Biochemist: The target is a ThuA-like domain-containing protein: MFRIAVYCIDSKLGYGGSILKLLVLSGGRHPYEESTPLLEQFLIGAGHEVLVTEDASVLCDKKKMAGFDSLVFNTRRENLPDFAELAFSKAEQESVTEYISNGGGFVCLHISTCVTDTWPEYHDITGGGWITGTSFHPPYGNFTVNVSNPSHEAVLGIEDFNTDDELYMGLAIKDGNDVFITGTAGEGTYPWGPDRSPTFMPAGTFPLGWTRPFGKGKVFVLLLGHDGKSFESPQFQQMVLNGINIVNS

The starting nanobody, numbered sequentially along its chain, is: EVQLVESGGRLVRTGGSLRLSCAASGRIRSEDLIGWFRQAPGKEREVVASIIWKSGKTWHADFVKGRFTISRDNAKNTVYLQMNSLKPEDTAVYYCAADSGGHGWGDGYQYWGQGTQVTVSS

This is the structural model for those sequences.
């Protein structure tokens, strides 16, 4: 039946990767009502099976976790008295560390890189990221993302592009990161901090995405992804899809 | 800059109900956290309830769960605290506060109203 041949082309042309089972952890003080549905949509559109939850206690269920090929963090976790259920417990921290160290794939987006006092080792996994009280960014706006390593698999099919987002600065980036994109900013003075004091922010070129190993696992970090508009970028979506392939290769 | 004005505080009897209002002006961002705090005489200020502005996701302290409910009306830039089953220990000045929700803030709530007195009589 000739329909079978056309059918097989459609069913066999998953974009070079396996169908994967992905756990998306979401929630917290970012526009996740905008971004997480888009994330789920394009992951499913690429053929993946996706479970979305805001309940981090799932991380401690080893039998359930063994059913996922990768974790995807699109979540702002904080150690605050309000929303205390969003902070990672010690058991959750240990479970994430063990999952990745034993070969699980990890994709960490934007503020999901935020380290807290209760989990200072988190950046050993991610290779750096947001540090509350230290890190900063210019106002949300349009800027150019530069492909700094065009041979990196994360940027396959991607050239320099413009995005609407927050350009993270003041990060403590660890050694061993394979950086694939950067952002360049001119200097400026902007309201920042609890009193919104004028704060000088330097000019520079800042890493915006990298891969790294952690134990037997692979880690993909993308510092872009503030809101729905950031997630609508075709280049953003493609980098996330590439990152999922990388951390499961 | 955010400005916050509370209203609705008054004397009520034990077991009674009261609704507080917090009118916000200025730029309220989607991730801003708006909360109610209270301070009784001689006590530290404590968080009662909070809400993420755009999503409407709420949090309530254990000592008010089942009795108080935070809500908001985005069209009026207003946050409410419905207080039911009031007890004498709920007597306090109630403050509305905003955490202008950029992840670089570090110190919690930056903007505060002047407060509204709630007194619960025996």
């Amino acid at each position: 039946m000739f329909r079978i041949a056309v059918y097989c082309i459609d069913s066999k042309l998953g974009y070079g990767g396996s169908i994967l089972k992905l756990l998306v952890l979401s929630g917290g003080r970012h526009p996740y009502e905008e971004s997480t549905p888009l994330l789920e949509q394009f992951l499913i559109g690429a053929g993946h099976e996706v479970l979305v939850t805001e309940d981090a206690s799932v991380l401690c269920d080893k039998k359930k976790m063994a059913g996922f090929d990768s974790l995807v963090f699109n979540t702002r976790r904080e150690n605050l008295p309000d929303f205390a259920e969003l902070a990672f417990s010690k058991a959750e921290q240990e479970s994430v560390t063990e999952y990745i160290s034993n070969g699980g794939g990890f994709v960490c987006l934007h503020i999901s890189t935020c380290v807290t006092d209760t989990w200072p080792e988190y950046h050993d996994i991610t290779g750096g990221g947001w540090i509350t009280g230290t890190s900063f960014h210019p106002p949300y706006g349009n800027f150019t993302v530069n492909v700094s390593n065009p041979s990196h698999e994360a940027v396959l099919g991607i050239e320099d592009f413009n995005t609407d987002d927050e350009l993270y600065m003041g990060l403590a980036i660890k050694d061993g990161n394979d950086v694939f994109i950067t952002g360049t900013a001119g200097e400026g003075t902007y309201p920042w901090g609890p009193d919104r004091s004028p704060t000088f922010m330097p000019a520079g070129t800042f890493p915006l995405g990298w891969t790294r190993p952690f134990g037997k696992g692979k880690v993909f970090v993308l510092l872009l992804g503030h809101d729905g508009k950031s997630f609508e970028s075709p280049q953003f979506q493609q980098m996330v899809l590439n990152g999922i392939n990388i951390v499961n290769s | 800059e955010v400005q916050l004005v509370e209203s609705g505080g008054r004397l009520v009897r034990t077991g009674g109900s009261l609704r507080l209002s917090c009118a916000a002006s200025g730029r309220i961002r989607s991730e801003d956290l708006i909360g109610w705090f209270r301070q009784a005489p001689g006590k530290e200020r404590e968080v009662v309830a909070s809400i993420i502005w755009k999503s409407g996701k709420t949090w309530h302290a254990d000592f008010v769960k089942g009795r108080f409910t935070i809500s908001r009306d985005n069209a009026k830039n207003t946050v409410y605290l419905q207080m039911n089953s009031l007890k004498p220990e709920d007597t306090a000045v109630y403050y509305c506060a905003a955490d202008s929700g950029g992840h670089g803030w570090g110190d919690g709530y930056q903007y505060w109203g002047q407060g509204t007195q709630v007194t619960v009589s025996s």

Every structure and binding outcome here is computed rather than measured.

What does replacing the binder's glycine 102 with glutamate do?

Structural biologist: Gly102, in CDR3, only grazes target Arg76. The mutant outperforms the start in silico and becomes the current lead. Glu102 merely brushes target Pro139, but binder Asp107 gains a hydrogen bond to the target's Gly133 backbone, so the benefit may be indirect.

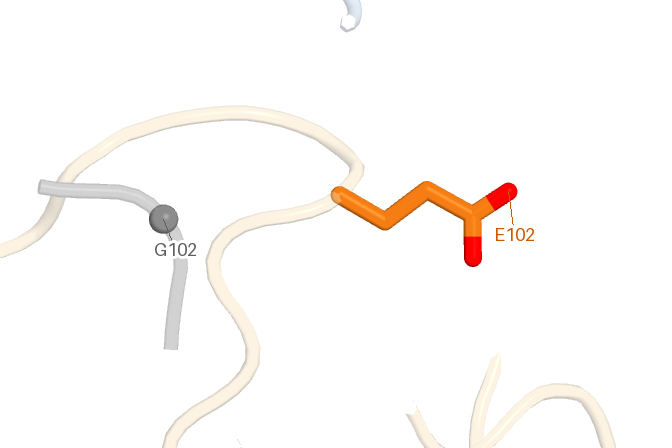
Glycine 102 to glutamate, with old in gray, new in orange and no target residue (blue in other close-ups) near enough to draw. In every panel, a dashed line is a polar contact in that particular model; the description keeps to bonds found in a majority of the models.

Biochemist: What about serine 55 to threonine with tyrosine 109 to glutamine?

Structural biologist: Ser55 in CDR2 skims target Glu33, and Tyr109 in CDR3 hydrogen-bonds to target Asp82. This is a far poorer predicted binder, with no reliable placement. Losing the tyrosine's bond could explain it, though the replacements aren't separated.

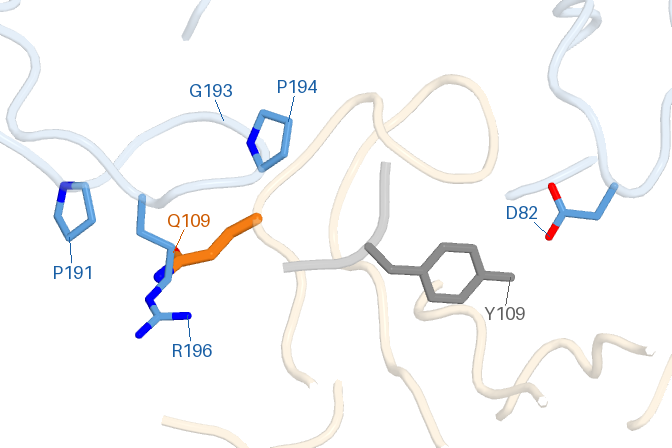
Tyrosine 109 to glutamine, overlaid on the lead's pose near target Asp82 and Pro194.

Biochemist: And glutamate 31 to leucine with tyrosine 109 to valine?

Structural biologist: Glu31 in CDR1 lies against target His30, Pro31 and His226, hydrogen-bonding to the last, while Tyr109 bonds to target Asp82. The pair underperforms badly in silico, and its docking is uncertain. Neither new side chain can hydrogen-bond, which may be the cost.

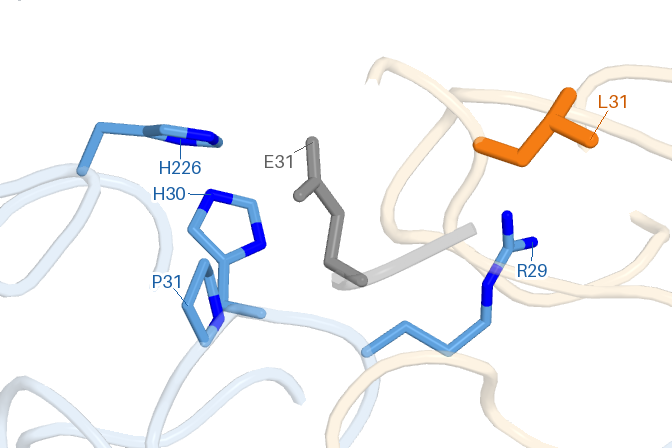
Glutamate 31 to leucine, overlaid on the lead's pose near target His30, Pro31 and His226.

Biochemist: How does aspartate 99 to proline fare?

Structural biologist: Asp99 in CDR3 forms a salt bridge with target Arg29. Predicted binding is far poorer, without a dependable pose. Beyond removing the charge, proline restricts the backbone and may distort the loop.

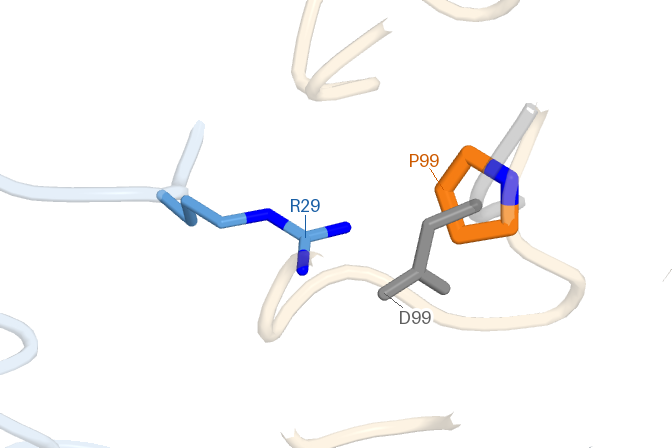
Aspartate 99 to proline, overlaid on the lead's pose beside target Arg29.

Biochemist: Tryptophan 59 to histidine with glutamine 110 to phenylalanine?

Structural biologist: Trp59 in CDR2 covers target Pro81, Asp82 and Phe83 and hydrogen-bonds to Glu85. Gln110 in CDR3 rests against target Pro194 and Arg196, its backbone bonding to the arginine. The mutant underperforms in silico and cannot be placed confidently. The smaller histidine may cover that patch less well, but either replacement could be responsible.

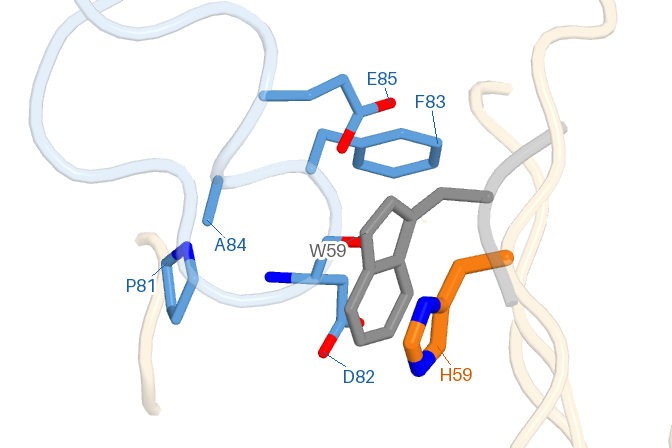
Tryptophan 59 to histidine, beside target Pro81, Asp82, Phe83 and Glu85.

Biochemist: What of leucine 33 to phenylalanine with glycine 106 to glutamate?

Structural biologist: Leu33 in CDR1 nestles against target Arg29 and Phe83; Gly106 in CDR3 grazes target Arg76. The result is a much poorer predicted binder with no trustworthy pose. Both replacements add bulk, so crowding is plausible.

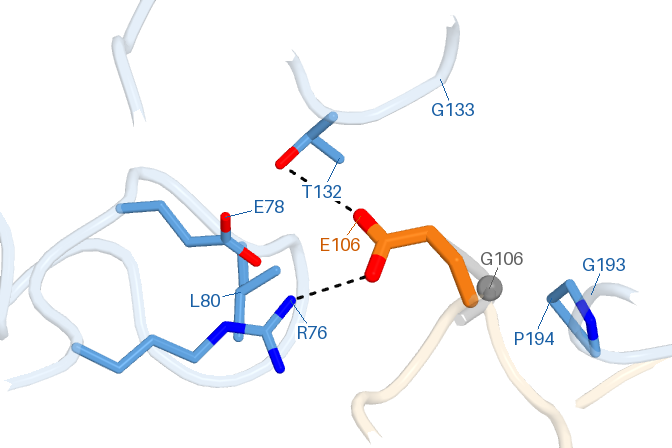
Glycine 106 to glutamate, near target Arg76, Glu78 and Leu80.

Biochemist: And lysine 57 to glutamine with aspartate 99 to glycine?

Structural biologist: Lys57 in CDR2 forms a salt bridge with target Glu54 and touches Phe83, while Asp99 pairs with target Arg29. In silico the mutant roughly ties the current lead, which stays. Both bridges disappear, though Gln57 still meets Phe83. The pose shifts, and new contacts, including binder Val47 against target Asp82, may compensate.

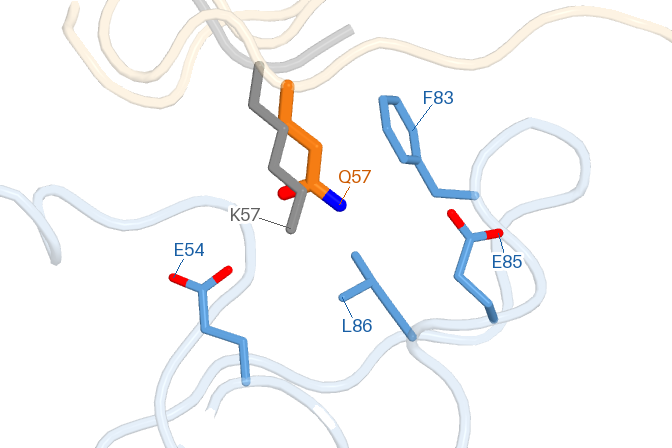
Lysine 57 to glutamine, near target Glu54 and Phe83.

Biochemist: Lysine 54 to glycine with tyrosine 111 to glutamate?

Structural biologist: Lys54 in CDR2 leans on target Glu33, and Tyr111 in CDR3 on target Arg196. This mutant greatly outperforms the current lead in silico, and both replacements carry forward. Gly54 scarcely reaches Glu33, and Glu111 has no consistent partner. The nanobody shifts, however, bringing its Glu31 and Ile52 against target Arg29 and bonding its Gly101 backbone to target Arg76, while giving up contacts with target His30, Pro31 and His226. Smaller side chains may permit better seating, but neither earns individual credit.

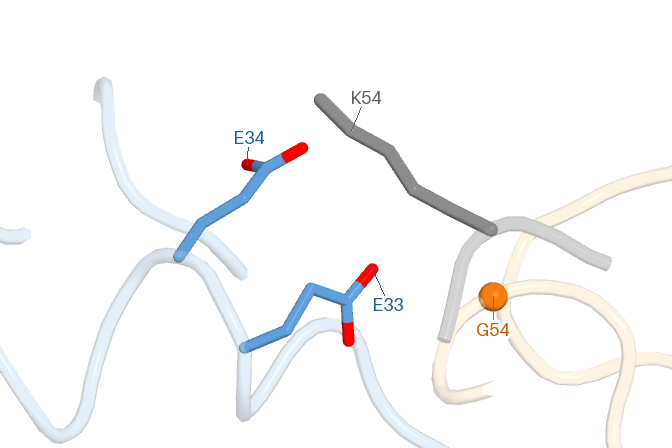
Lysine 54 to glycine, near target Glu33 and Glu34.

Biochemist: What about glutamate 102 back to glycine, with aspartate 107 to tyrosine?

Structural biologist: Glu102 now forms a salt bridge with target Arg196, while Asp107, also in CDR3, lacks a stable contact. The mutant is a better predicted binder and becomes the current lead. Tyr107 lies across target Leu80, Pro81 and Asp82, hydrogen-bonding to the aspartate. The backbones of binder Gly102 and Gly104 bond to target Arg76 and Trp130, respectively. A ring bearing a hydroxyl plausibly suits this partly nonpolar, partly acidic patch, though the glycine may also help.

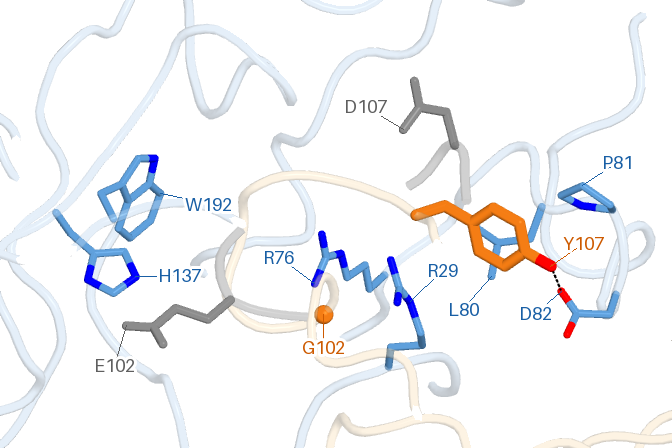
Aspartate 107 to tyrosine and glutamate 102 to glycine, near target Arg76, Leu80, Pro81 and Asp82.

Biochemist: Glutamate 31 to threonine with tryptophan 59 to histidine?

Structural biologist: Glu31 now touches target Arg29, near the similarly charged Glu166; Trp59 covers target Asp82 and Phe83. The pair underperforms heavily in silico. Thr31 makes a backbone bond to Arg29, and His59 keeps both neighbors and bonds to Asp82's backbone. Yet binder Lys57 loses its salt bridge and Tyr107 leaves target Leu80, perhaps outweighing those gains.

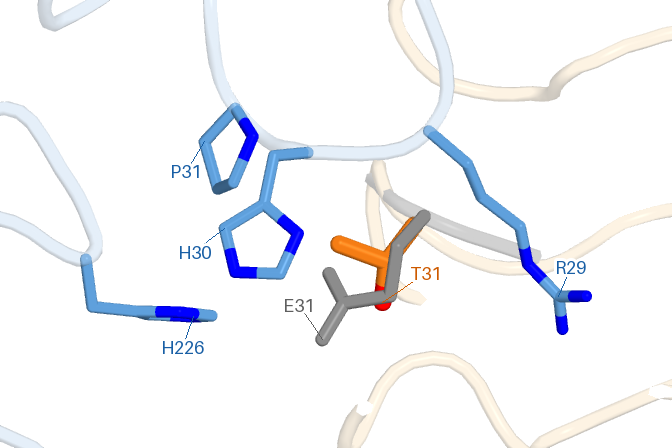
Glutamate 31 to threonine, near target Arg29 and His30.

Biochemist: And glutamate 31 to lysine with glycine 104 to alanine?

Structural biologist: Glu31 meets target Arg29, and Gly104 in CDR3 bonds through its backbone to target Trp130. Predicted binding is much poorer, with no convincing pose. Lysine might repel the arginine, or alanine might strain the loop.

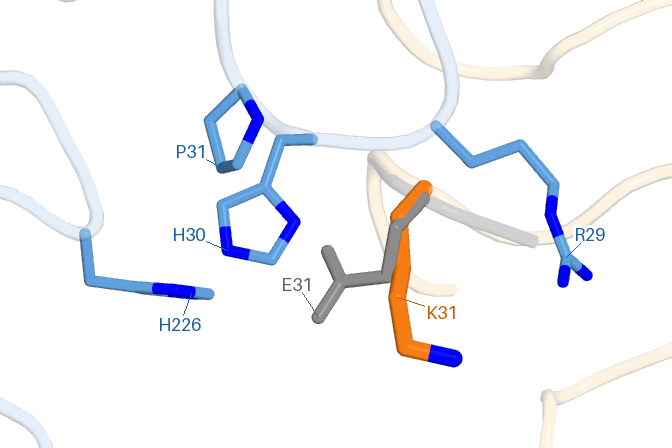
Glutamate 31 to lysine, overlaid on the lead's pose near target Arg29 and His30.

Biochemist: How about lysine 57 to isoleucine?

Structural biologist: Lys57 pairs with target Glu54. The mutant underperforms in silico. Ile57 only brushes target Glu54 and Phe83, suggesting the bridge helps here, although the earlier glutamine mutant tolerates its loss in a shifted pose.

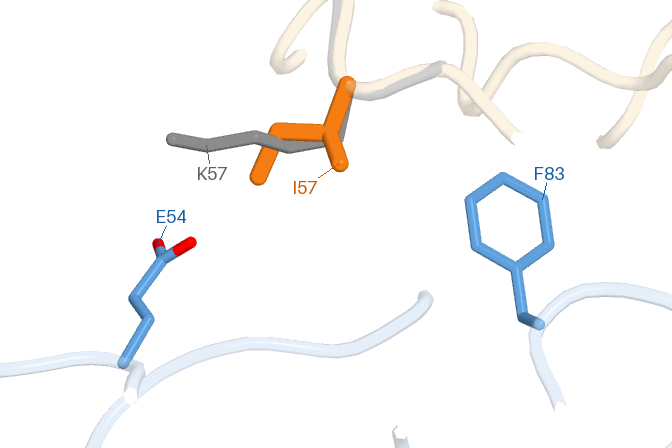
Lysine 57 to isoleucine, near target Glu54 and Phe83.

Biochemist: Glutamate 31 to threonine alone?

Structural biologist: Glu31 sits against target Arg29, close to target Glu166. Threonine gives a far poorer predicted binder that cannot be reliably docked. Glutamate's reach and charge near the arginine may matter more than any repulsion from Glu166.

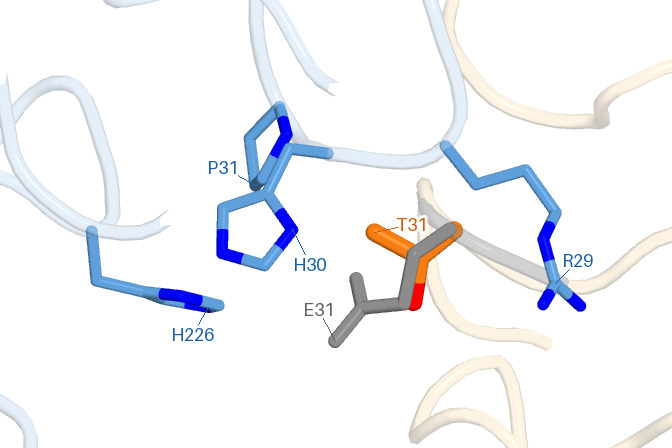
Glutamate 31 to threonine, overlaid on the lead's pose near target Arg29 and His226.

Biochemist: Isoleucine 52 to asparagine with glycine 102 to tryptophan?

Structural biologist: Ile52 in CDR2 contacts target Gly28 and Phe83, and Gly102's backbone bonds to target Arg76. In silico, this mutant underperforms by a wide margin. Trp102 reaches target Trp192, but Asn52 hardly meets target Arg29 or Phe83, and binder Gly104 and Tyr107 lose their hydrogen bonds. Weaker nonpolar packing and a displaced CDR3 could both contribute.

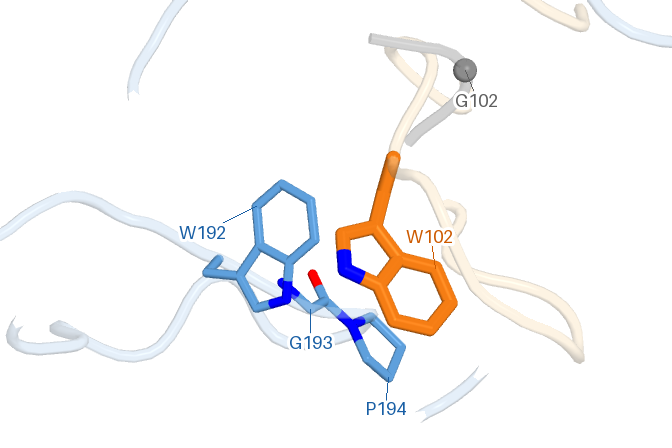
Glycine 102 to tryptophan, near target Trp192, Gly193 and Pro194.

Biochemist: What does serine 50 to tyrosine do?

Structural biologist: Ser50 in CDR2 hydrogen-bonds to both the backbone and side chain of target Asp82. The mutant is a much poorer predicted binder, and its placement is uncertain. A large ring probably cannot fit where serine makes those bonds.

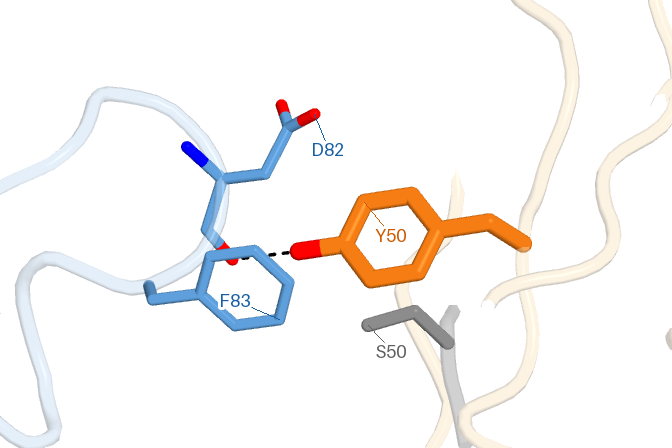
Serine 50 to tyrosine, beside target Asp82 and Phe83.

Biochemist: And serine 30 to asparagine with threonine 58 to phenylalanine?

Structural biologist: Ser30 in CDR1 touches target Pro31 and hydrogen-bonds to Glu33; Thr58 in CDR2 skims target Phe83. Together the replacements underperform severely in silico. Asn30 bonds to target Glu33 and Glu34, while Phe58 stays peripheral. The cost may lie elsewhere, as binder Lys57 loses its salt bridge and Gly106 its backbone bond to target Arg29.

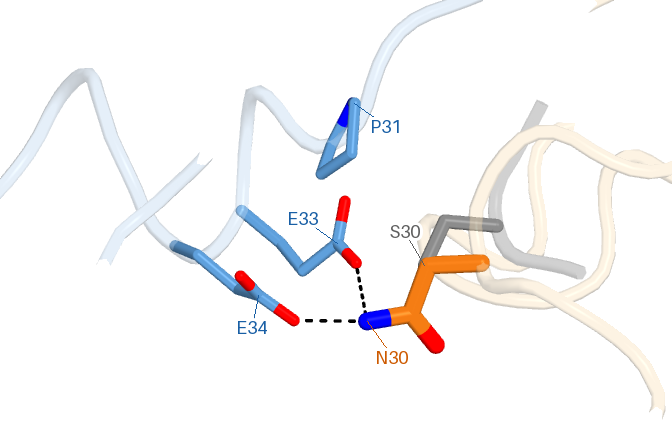
Serine 30 to asparagine, near target Pro31, Glu33 and Glu34.

Biochemist: Which design comes out best?

Structural biologist: The current lead, a far better predicted binder than the start, carries lysine 54 to glycine, aspartate 107 to tyrosine and tyrosine 111 to glutamate: EVQLVESGGRLVRTGGSLRLSCAASGRIRSEDLIGWFRQAPGKEREVVASIIWGSGKTWHADFVKGRFTISRDNAKNTVYLQMNSLKPEDTAVYYCAADSGGHGWGYGYQEWGQGTQVTVSS

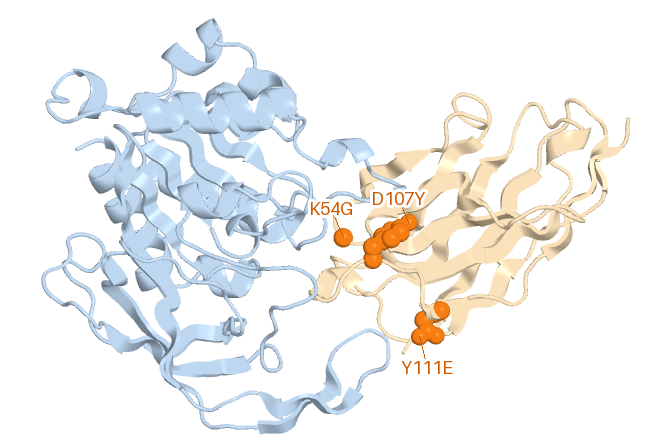
The final complex, with the target pale blue, the binder pale orange and side chains differing from the start as orange spheres.

Biochemist: So what does this target want from a binder?

Structural biologist: The predictions favor surrounding the target's Leu80 to Phe83 loop. Binder Ser50, Tyr107 and Tyr109 offer hydroxyls to its Asp82, while nonpolar Leu33, Ile52 and Trp59 meet its Phe83. They also favor acidic Glu31 near target Arg29 and, less decisively, salt bridges from Lys57 to target Glu54 and Asp99 to target Arg29. In CDR3, glycines 102, 104 and 106 supply backbone bonds, and Trp105 covers target Trp192 to Pro194. Gly54 and Glu111 are favored as a pair.

The predictions argue against bulk at binder position 50, proline at 99, isoleucine at 57 and replacing Glu31. Extra local hydrogen bonds do not ensure a better predicted binder when contacts elsewhere are lost.